# Designing a minibinder against a DUF1801 protein

The target is a DUF1801 domain-containing protein from Bacteroidota, possibly a single domain of it: MRPAPITVLEYLDRLPEERQQPMAWIRQLIRKHWPRIKEDMANGFPTYHMGGQALFAVSNQKNHITFYVLPPGLLSVFNQDLRTRNRGKSCVRFRKLHDEDLELIDRMVLYVGTIFALEPQGARKVERV

The starting binder has 92 residues: MLEEVLEKLLSKLTKKQRKEFEKILKKNKKELEKMKEDEEFQEFLKNVKKVLEAFPNNLLITFDVLFRIGYLLIKQSDKNPKKFLKEFKKII

Here is the predicted structure of the unmutated complex.
């Protein structure tokens, strides 16, 4: 039985060398916009939460990096921006991360986090005290 | 800041849509004035300005932000949020 990574930093350290920097860049974009965002390994890869809601995840896969926008249906807001991209219902896949890919992720992270920063669950008394 | 952000959002609507949303704001003016002073809401508005610059031509984002503002007003006034969803869908 192989133990799963306990922390996101452990997950990143175990990545192939060529994946460490691109994955770290995505993590940095998320944490730069949302410095207090909760980060864990809830789905077996780096996952980011606001007010108990999982918003983003980033997975290293054999042939690509996968960036997730986890709230159901929310990725479709970006359909026009994603029309030429390799994507699923809730994710976008990247073989390489060029500057324009990082700029796209940056804008998606900003928007999604902005919406959920004032989510009704995120406005609970515990979070406002 | 709220007036500036609202004008940017509302200017993207048709005249009919704008008029209907402005009715919602007027009916909930007391709660809107309370929200205006809330630090978390002020930060939300600051981020909305950035979002609108990042997505200048995405009307779905405009609608989503307006829905969020209206939902918060209705929730804070102890009114029925499901009824608000139906009313908002009529606007768009």
């Amino acid at each position: 039985m192989r133990p799963a990574p306990i922390t996101v930093l452990e997950y990143l350290d175990r990545l192939p060398e060529e994946r460490q920097q691109p994955m770290a860049w995505i993590r940095q974009l998320i944490r730069k916009h949302w410095p207090r965002i909760k980060e864990d390994m809830a789905n077996g890869f780096p996952t980011y939460h606001m007010g108990g809601q999982a918003l983003f995840a980033v997975s290293n896969q054999k042939n690509h990096i996968t960036f997730y926008v986890l709230p159901p249906g929310l990725l479709s807001v970006f359909n026009q921006d994603l029309r030429t991209r390799n994507r699923g219902k809730s994710c976008v896949r990247f073989r390489k991360l060029h500057d324009e890919d990082l700029e796209l992720i940056d804008r998606m992270v900003l928007y999604v986090g902005t919406i959920f920063a004032l989510e009704p669950q995120g406005a609970r008394k515990v979070e406002r005290v | 800041m709220l007036e500036e952000v609202l004008e940017k959002l509302l200017s993207k609507l048709t005249k009919k849509q704008r008029k209907e949303f402005e009715k919602i704001l007027k009916k909930n003016k007391k709660e809107l004035e309370k929200m205006k002073e809330d630090e978390e809401f002020q930060e939300f508005l600051k981020n909305v300005k950035k979002v609108l610059e990042a997505f200048p031509n995405n009307l779905l984002i405009t609608f989503d932000v307006l829905f969020r503002i209206g939902y918060l007003l209705i929730k804070q006034s102890d009114k029925n949020p499901k009824k608000f969803l139906k009313e908002f869908k009529k606007i768009i």

The site is a largely hydrophobic, helical surface formed by target V77, F78, R107, L110, Y111, T114 and I115, with L118 on an adjoining loop. The binder meets it with helices 3 and 4 and the loop between them.

All structures and binding outcomes here come from computation, and none has been measured. Each round makes substitutions in the working design, the highest-ranked binder so far, and is compared with it.

## Round 1: E40→Q/V65→L

Binder E40, on helix 3, grazes target L118, while V65, on helix 4, grazes target I115. What comes of removing a charge and lengthening a hydrophobic side chain?

Prediction: The variant ranks much higher and becomes the working design. Q40 still brushes L118, and L65 lightly touches target Y111 and I115. Such small contact changes do not explain the gain, and neither substitution can be credited alone.

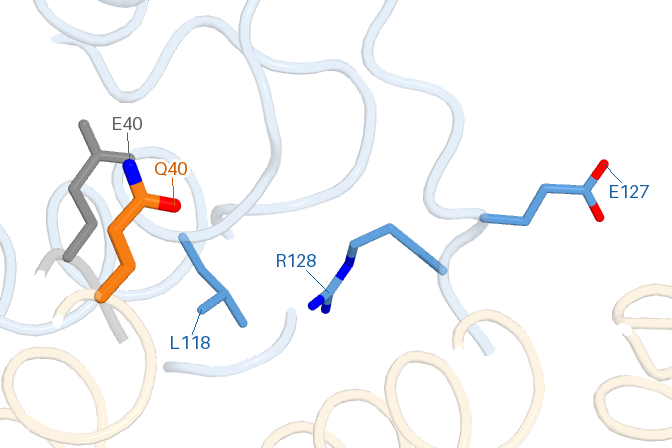
E40→Q near target L118, E127 and R128, with the old side chain gray, the new one orange and target residues blue. These views use one predicted model apiece and draw its polar contacts as dashes; some don't hold up in repeat predictions, and the text doesn't count them.

## Round 2: L60→A/L65→F

On helix 4, L60 rests against target V77, and L65 skims target Y111 and I115. How does shrinking one and enlarging the other play out?

Prediction: Binding is predicted to weaken sharply. A60 still meets V77, F65 packs against target Y111, T114 and I115, and binder R68 gains a salt bridge to target E119. Added contact need not mean a better fit, and the ring may crowd the helices.

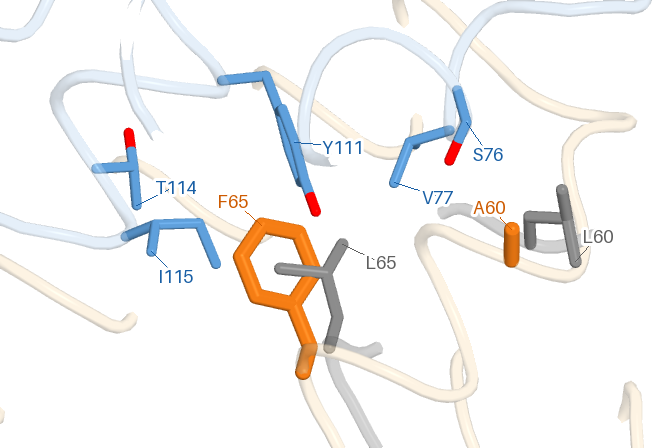
L65→F and L60→A beside target V77, Y111, T114 and I115.

## Round 3: V51→L/N57→S/R68→Y/L72→M

Binder V51 sits against target L110 and Y111, and N57 grazes target Q80. R68 lies on target I115 and V126, near the like-charged R124, and L72 covers target L118. What do these replacements do together?

Prediction: The result is a large predicted loss. L51 also reaches target T114, Y68 retains I115 but not V126, and S57 and M72 keep their partners. Extra bulk at 51 or the ring at 68 may fit poorly, but the effects cannot be separated.

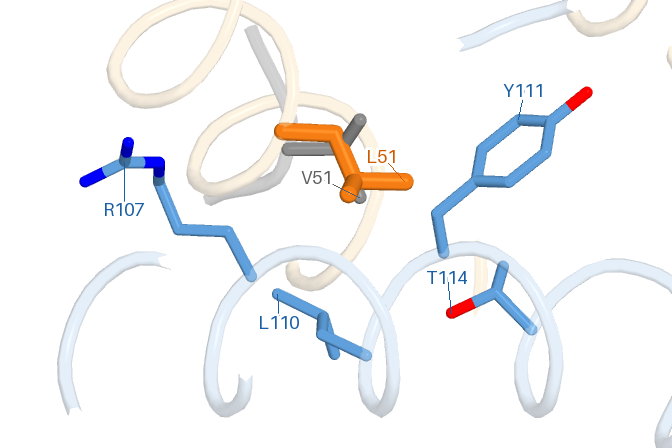
V51→L among target R107, L110, Y111 and T114.

## Round 4: L2→A/V51→I/L60→G/L85→I

Binder L2 has no lasting target contact. V51 meets target L110 and Y111, L60 meets V77, and L85 meets E127. Where does this set of uncharged replacements rank?

Prediction: It ranks lower. I51 adds target T114, while G60 and I85 only graze their partners. Binder R68 leaves target I115, hydrogen bonds to target R107 and D81 disappear, and binder F67 picks up target E127 and R128. A larger residue at 51 may be nudging the helices, though nothing isolates it.

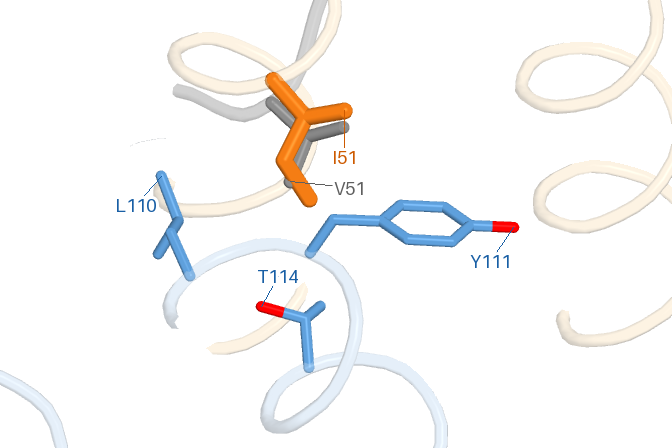
V51→I facing target L110, Y111 and T114.

## Round 5: F44→M/N47→S/N58→I/R68→I

Binder F44 covers target T114 and L118, N47 touches T114, and R68 lies on target I115 and V126. Binder N58 hydrogen-bonds to target D81 and the V77 backbone. What happens when all four change?

Prediction: The predicted effect is strongly negative, and no reliable bound arrangement emerges. Losing both the aromatic ring and the loop's hydrogen-bonding amide could account for it.

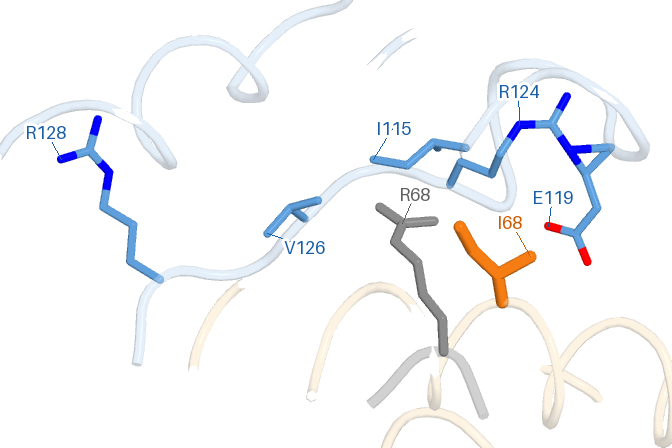
R68→I near target I115, E119, R124 and V126.

## Round 6: V51→D/K89→D

Binder V51 nestles against target L110 and Y111, whereas K89, on helix 5, makes no steady contact. How does aspartate fare at these positions?

Prediction: The variant ranks far lower, with its placement on the target uncertain. D51 is the likelier cause, since burying a carboxylate against hydrophobic residues strips away water with little compensation.

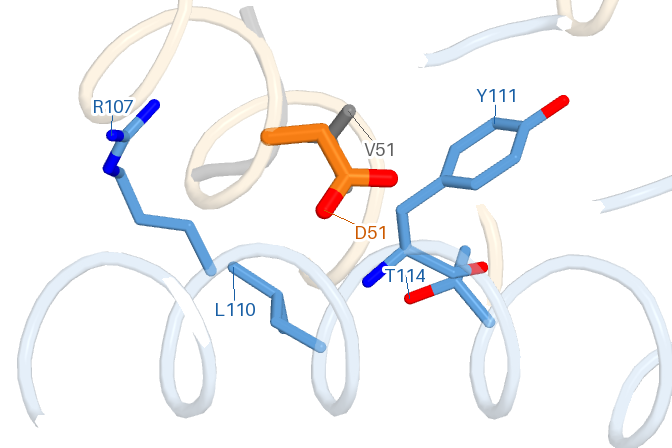
V51→D overlaid on the working design's pose, beside target R107, L110, Y111 and T114.

## Round 7: K50→L/R68→P

Binder K50 leans on target L110, and R68 on target I115 and V126. What follows from exchanging these positive charges for leucine and proline?

Prediction: The pair is predicted to destabilize the complex greatly, leaving no trustworthy pose. Proline lacks a backbone NH and probably distorts helix 4 where it faces the target, although L50 may contribute.

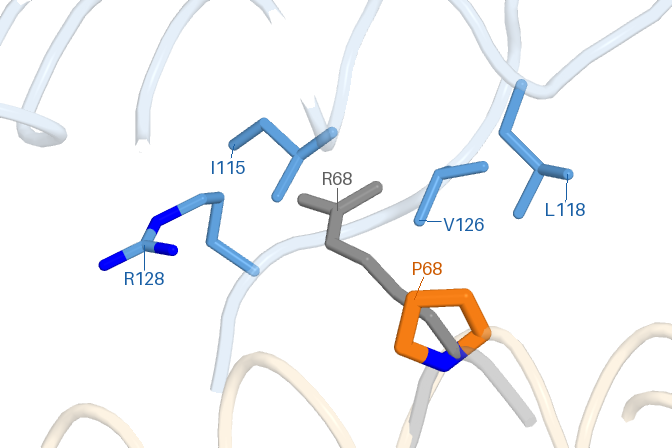
R68→P overlaid on the working design's pose, near target I115, L118, V126 and R128.

## Round 8: K89→P

Binder K89 lies near the end of the chain, with no regular target partner. What does proline do here?

Prediction: The ranking is essentially unchanged, and the working design stays. P89 makes no steady contact either, so any distortion probably remains clear of the interface.

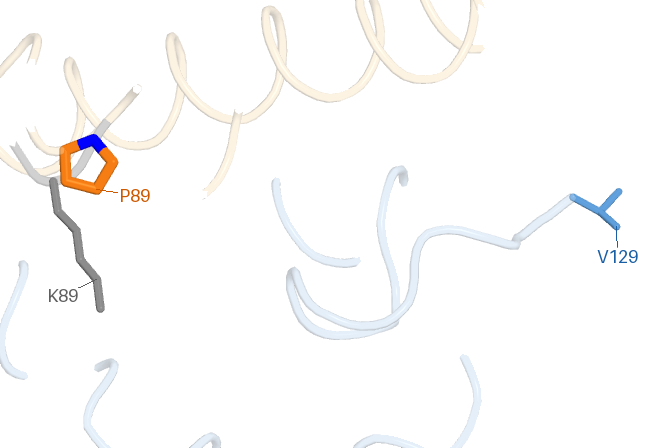
K89→P with target V129.

## Round 9: F44→E

The ring of binder F44 lies across target T114 and L118. How does an acidic side chain compare?

Prediction: This single substitution brings a large predicted loss. E44 touches target A117 and L118 but leaves T114, and hydrogen bonds to target R107 and D81 vanish. Binder F41 and V48 now meet L118, and R68 pairs with target E119, without making up the difference. This patch appears to need hydrophobic cover.

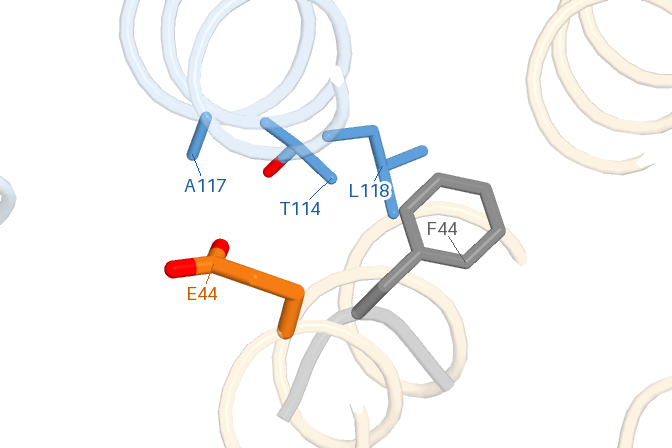
F44→E beside target T114, A117 and L118.

## Round 10: N58→L

From the binder's loop, N58 hydrogen-bonds to target D81 and the backbone of V77. What changes with a nonpolar residue of similar size?

Prediction: Binding is predicted to weaken greatly, and no dependable pose is found. Leucine cannot form side-chain hydrogen bonds, which suggests that the asparagine anchors the loop or helps shape it.

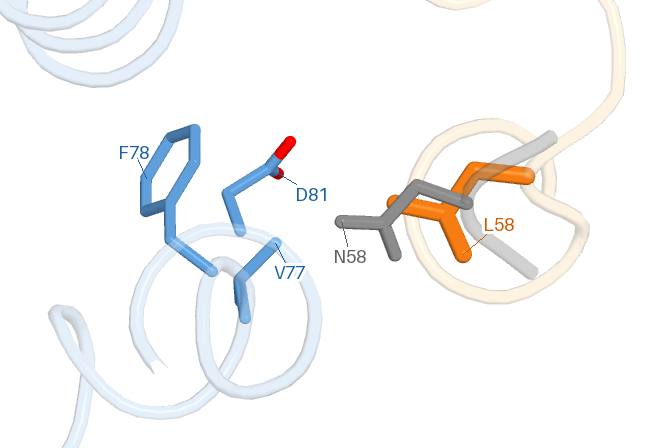
N58→L near target V77, F78 and D81.

## Round 11: L72→V/Q76→M

Along helix 4, L72 contacts target L118, while Q76 has no stable partner. What is the effect of valine and methionine?

Prediction: The effect is about neutral, and neither is kept. V72 still reaches L118 and M76 stays free, so a smaller hydrophobic residue seems sufficient at 72.

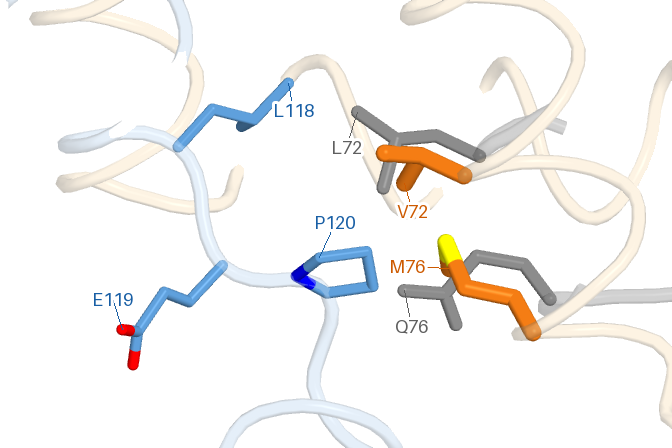
L72→V and Q76→M near target L118, E119 and P120.

## Round 12: L85→M

Binder L85, on helix 5, rests against target E127. How does a more flexible side chain do?

Prediction: It ranks about level and is not adopted. M85 only brushes E127, suggesting that this peripheral contact matters little.

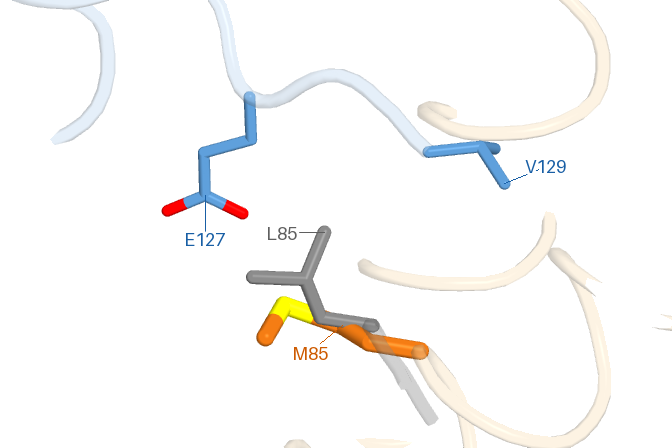
L85→M near target E127 and V129.

## Round 13: V51→I/A54→S/L60→I/L65→G

Binder V51 contacts target L110 and Y111, and A54 lies against target R107, hydrogen-bonding through its backbone. L60 meets target V77, and L65 skims Y111 and I115. How does this combination rank?

Prediction: It ranks much lower, without a credible docked structure. Glycine at 65 may loosen helix 4 and leave a cavity, while I51 may add crowding, but neither is tested alone.

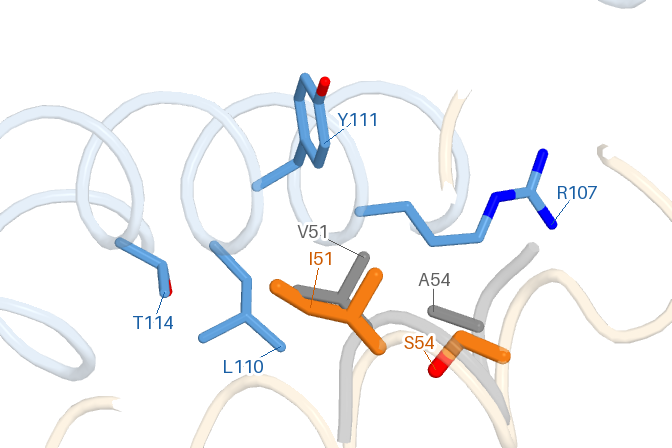
V51→I and A54→S beside target R107, L110, Y111 and T114.

## Round 14: K83→D

Binder K83, on helix 5, has no persistent target contact. What does reversing its charge do?

Prediction: There is no clear gain or loss, so K83 stays. D83 is also out of contact, and a salt bridge appearing between binder R68 and target E119 brings no evident benefit.

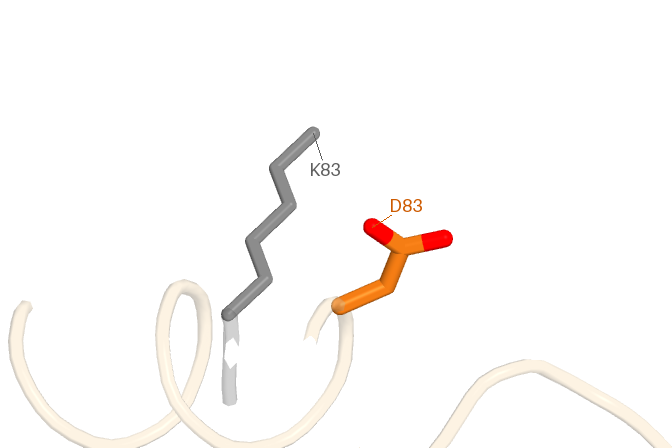
K83→D, with no target residue close enough to draw.

## Round 15: F55→N

In the binder's loop, F55 packs against target F78, D81, R107 and M108. What happens when a small amide replaces the ring?

Prediction: The substitution is predicted to strengthen binding and joins the working design. N55 hydrogen-bonds to R107, while the bonds from binder A54 to R107 and binder N58 to D81 are lost. This partly charged edge probably suits a polar partner better than a bulky ring.

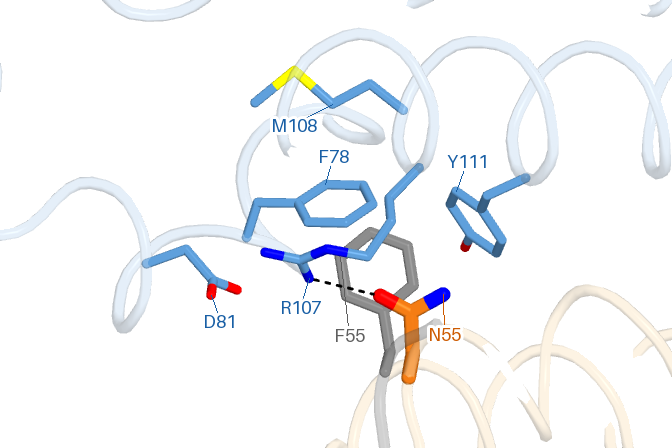
F55→N among target F78, D81, R107 and M108.

## Round 16: V48→A/I61→L/L65→H/R68→Q

Binder V48 grazes target T114, I61 fits against target V77, F78 and Y111, and R68 touches target I115. L65 now has no steady contact. What results from changing them together?

Prediction: The predicted effect is heavily negative, and the binder cannot be placed with confidence. Reshaping 61 and putting polar histidine near a hydrophobic surface are both plausible causes.

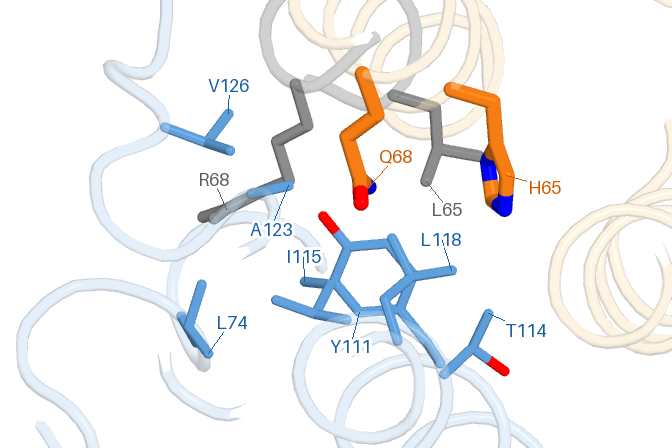
R68→Q and L65→H near target Y111, T114, I115 and L118.

## Round 17: L60→G/D64→N/R68→K/L72→V

On helix 4, L60 contacts target V77, D64 hydrogen-bonds to target Y111, R68 touches I115, and L72 touches L118. How does the helix fare with these replacements?

Prediction: The variant ranks higher and becomes the working design, in a shifted pose. G60 only grazes V77, N64 keeps the Y111 bond, and V72 adds target P120. K68 packs against I115 and L118 and hydrogen-bonds to their backbones. Binder D38 now bonds to target Q121, and Q40 to the E119 backbone while packing against L118.

Lysine may cap the end of the target helix, where backbone carbonyls welcome a positive donor. The gain, however, belongs to the whole set.

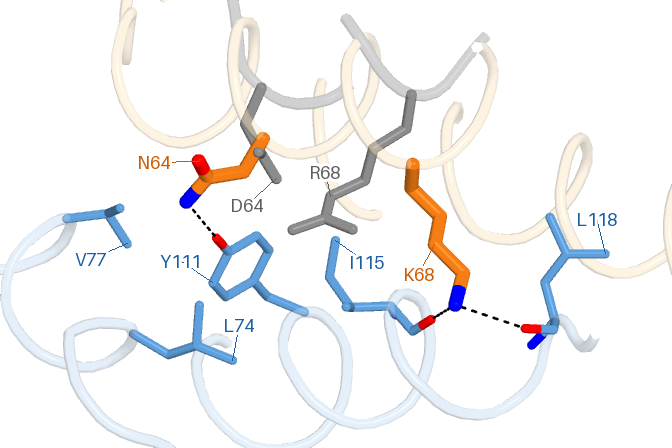
R68→K and D64→N beside target V77, Y111, I115 and L118.

## Round 18: K34→Y/V51→W/K68→M/D78→Y

Binder K34 and D78 have no steady partners. V51 sits against target L110, Y111 and T114, and K68 bonds to the target backbone at I115 and L118. What do three aromatics and a methionine bring?

Prediction: They bring a large predicted loss and no convincing pose. Tryptophan is probably too big for position 51, and methionine cannot reproduce lysine's hydrogen bonds.

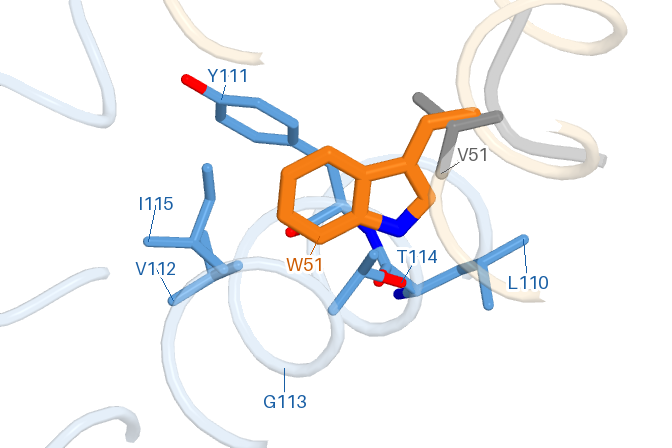
V51→W overlaid on the working design's pose, near target L110, Y111, T114 and I115.

## What this target wants from a binder

The best design comes from round 17 and carries E40→Q/F55→N/L60→G/D64→N/V65→L/R68→K/L72→V. It ranks far above the start, with a confidently predicted interface.

Its sequence is: MLEEVLEKLLSKLTKKQRKEFEKILKKNKKELEKMKEDEQFQEFLKNVKKVLEANPNNLGITFNLLFKIGYVLIKQSDKNPKKFLKEFKKII

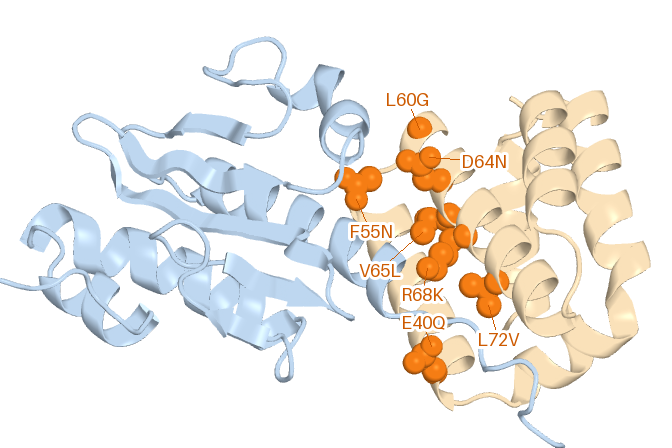
The final complex, with the target pale blue, the binder pale orange and side chains that differ from the start as orange spheres.

The predictions favor a closely fitted hydrophobic center: binder F44 over target T114 and L118, V51 against L110, Y111 and T114, and I61 against V77, F78 and Y111. Moderate aliphatic side chains, binder L65 and V72, cover target I115 and L118.

Around that center they favor hydrogen-bonding side chains: binder N55 for target R107, N58 for the V77 backbone, N64 for Y111, K68 for the I115 and L118 backbones, and Q40 for the E119 backbone. Single substitutions support F44, N55 and N58, while the other preferences rest on combined changes.

The predictions disfavor an acid at binder position 44 and a hydrophobic residue at 55 or 58. Less directly, they argue against bulk or charge at 51, a ring or glycine at 65, and an uncharged residue at 68. The single changes tried on helix 5 make little predicted difference.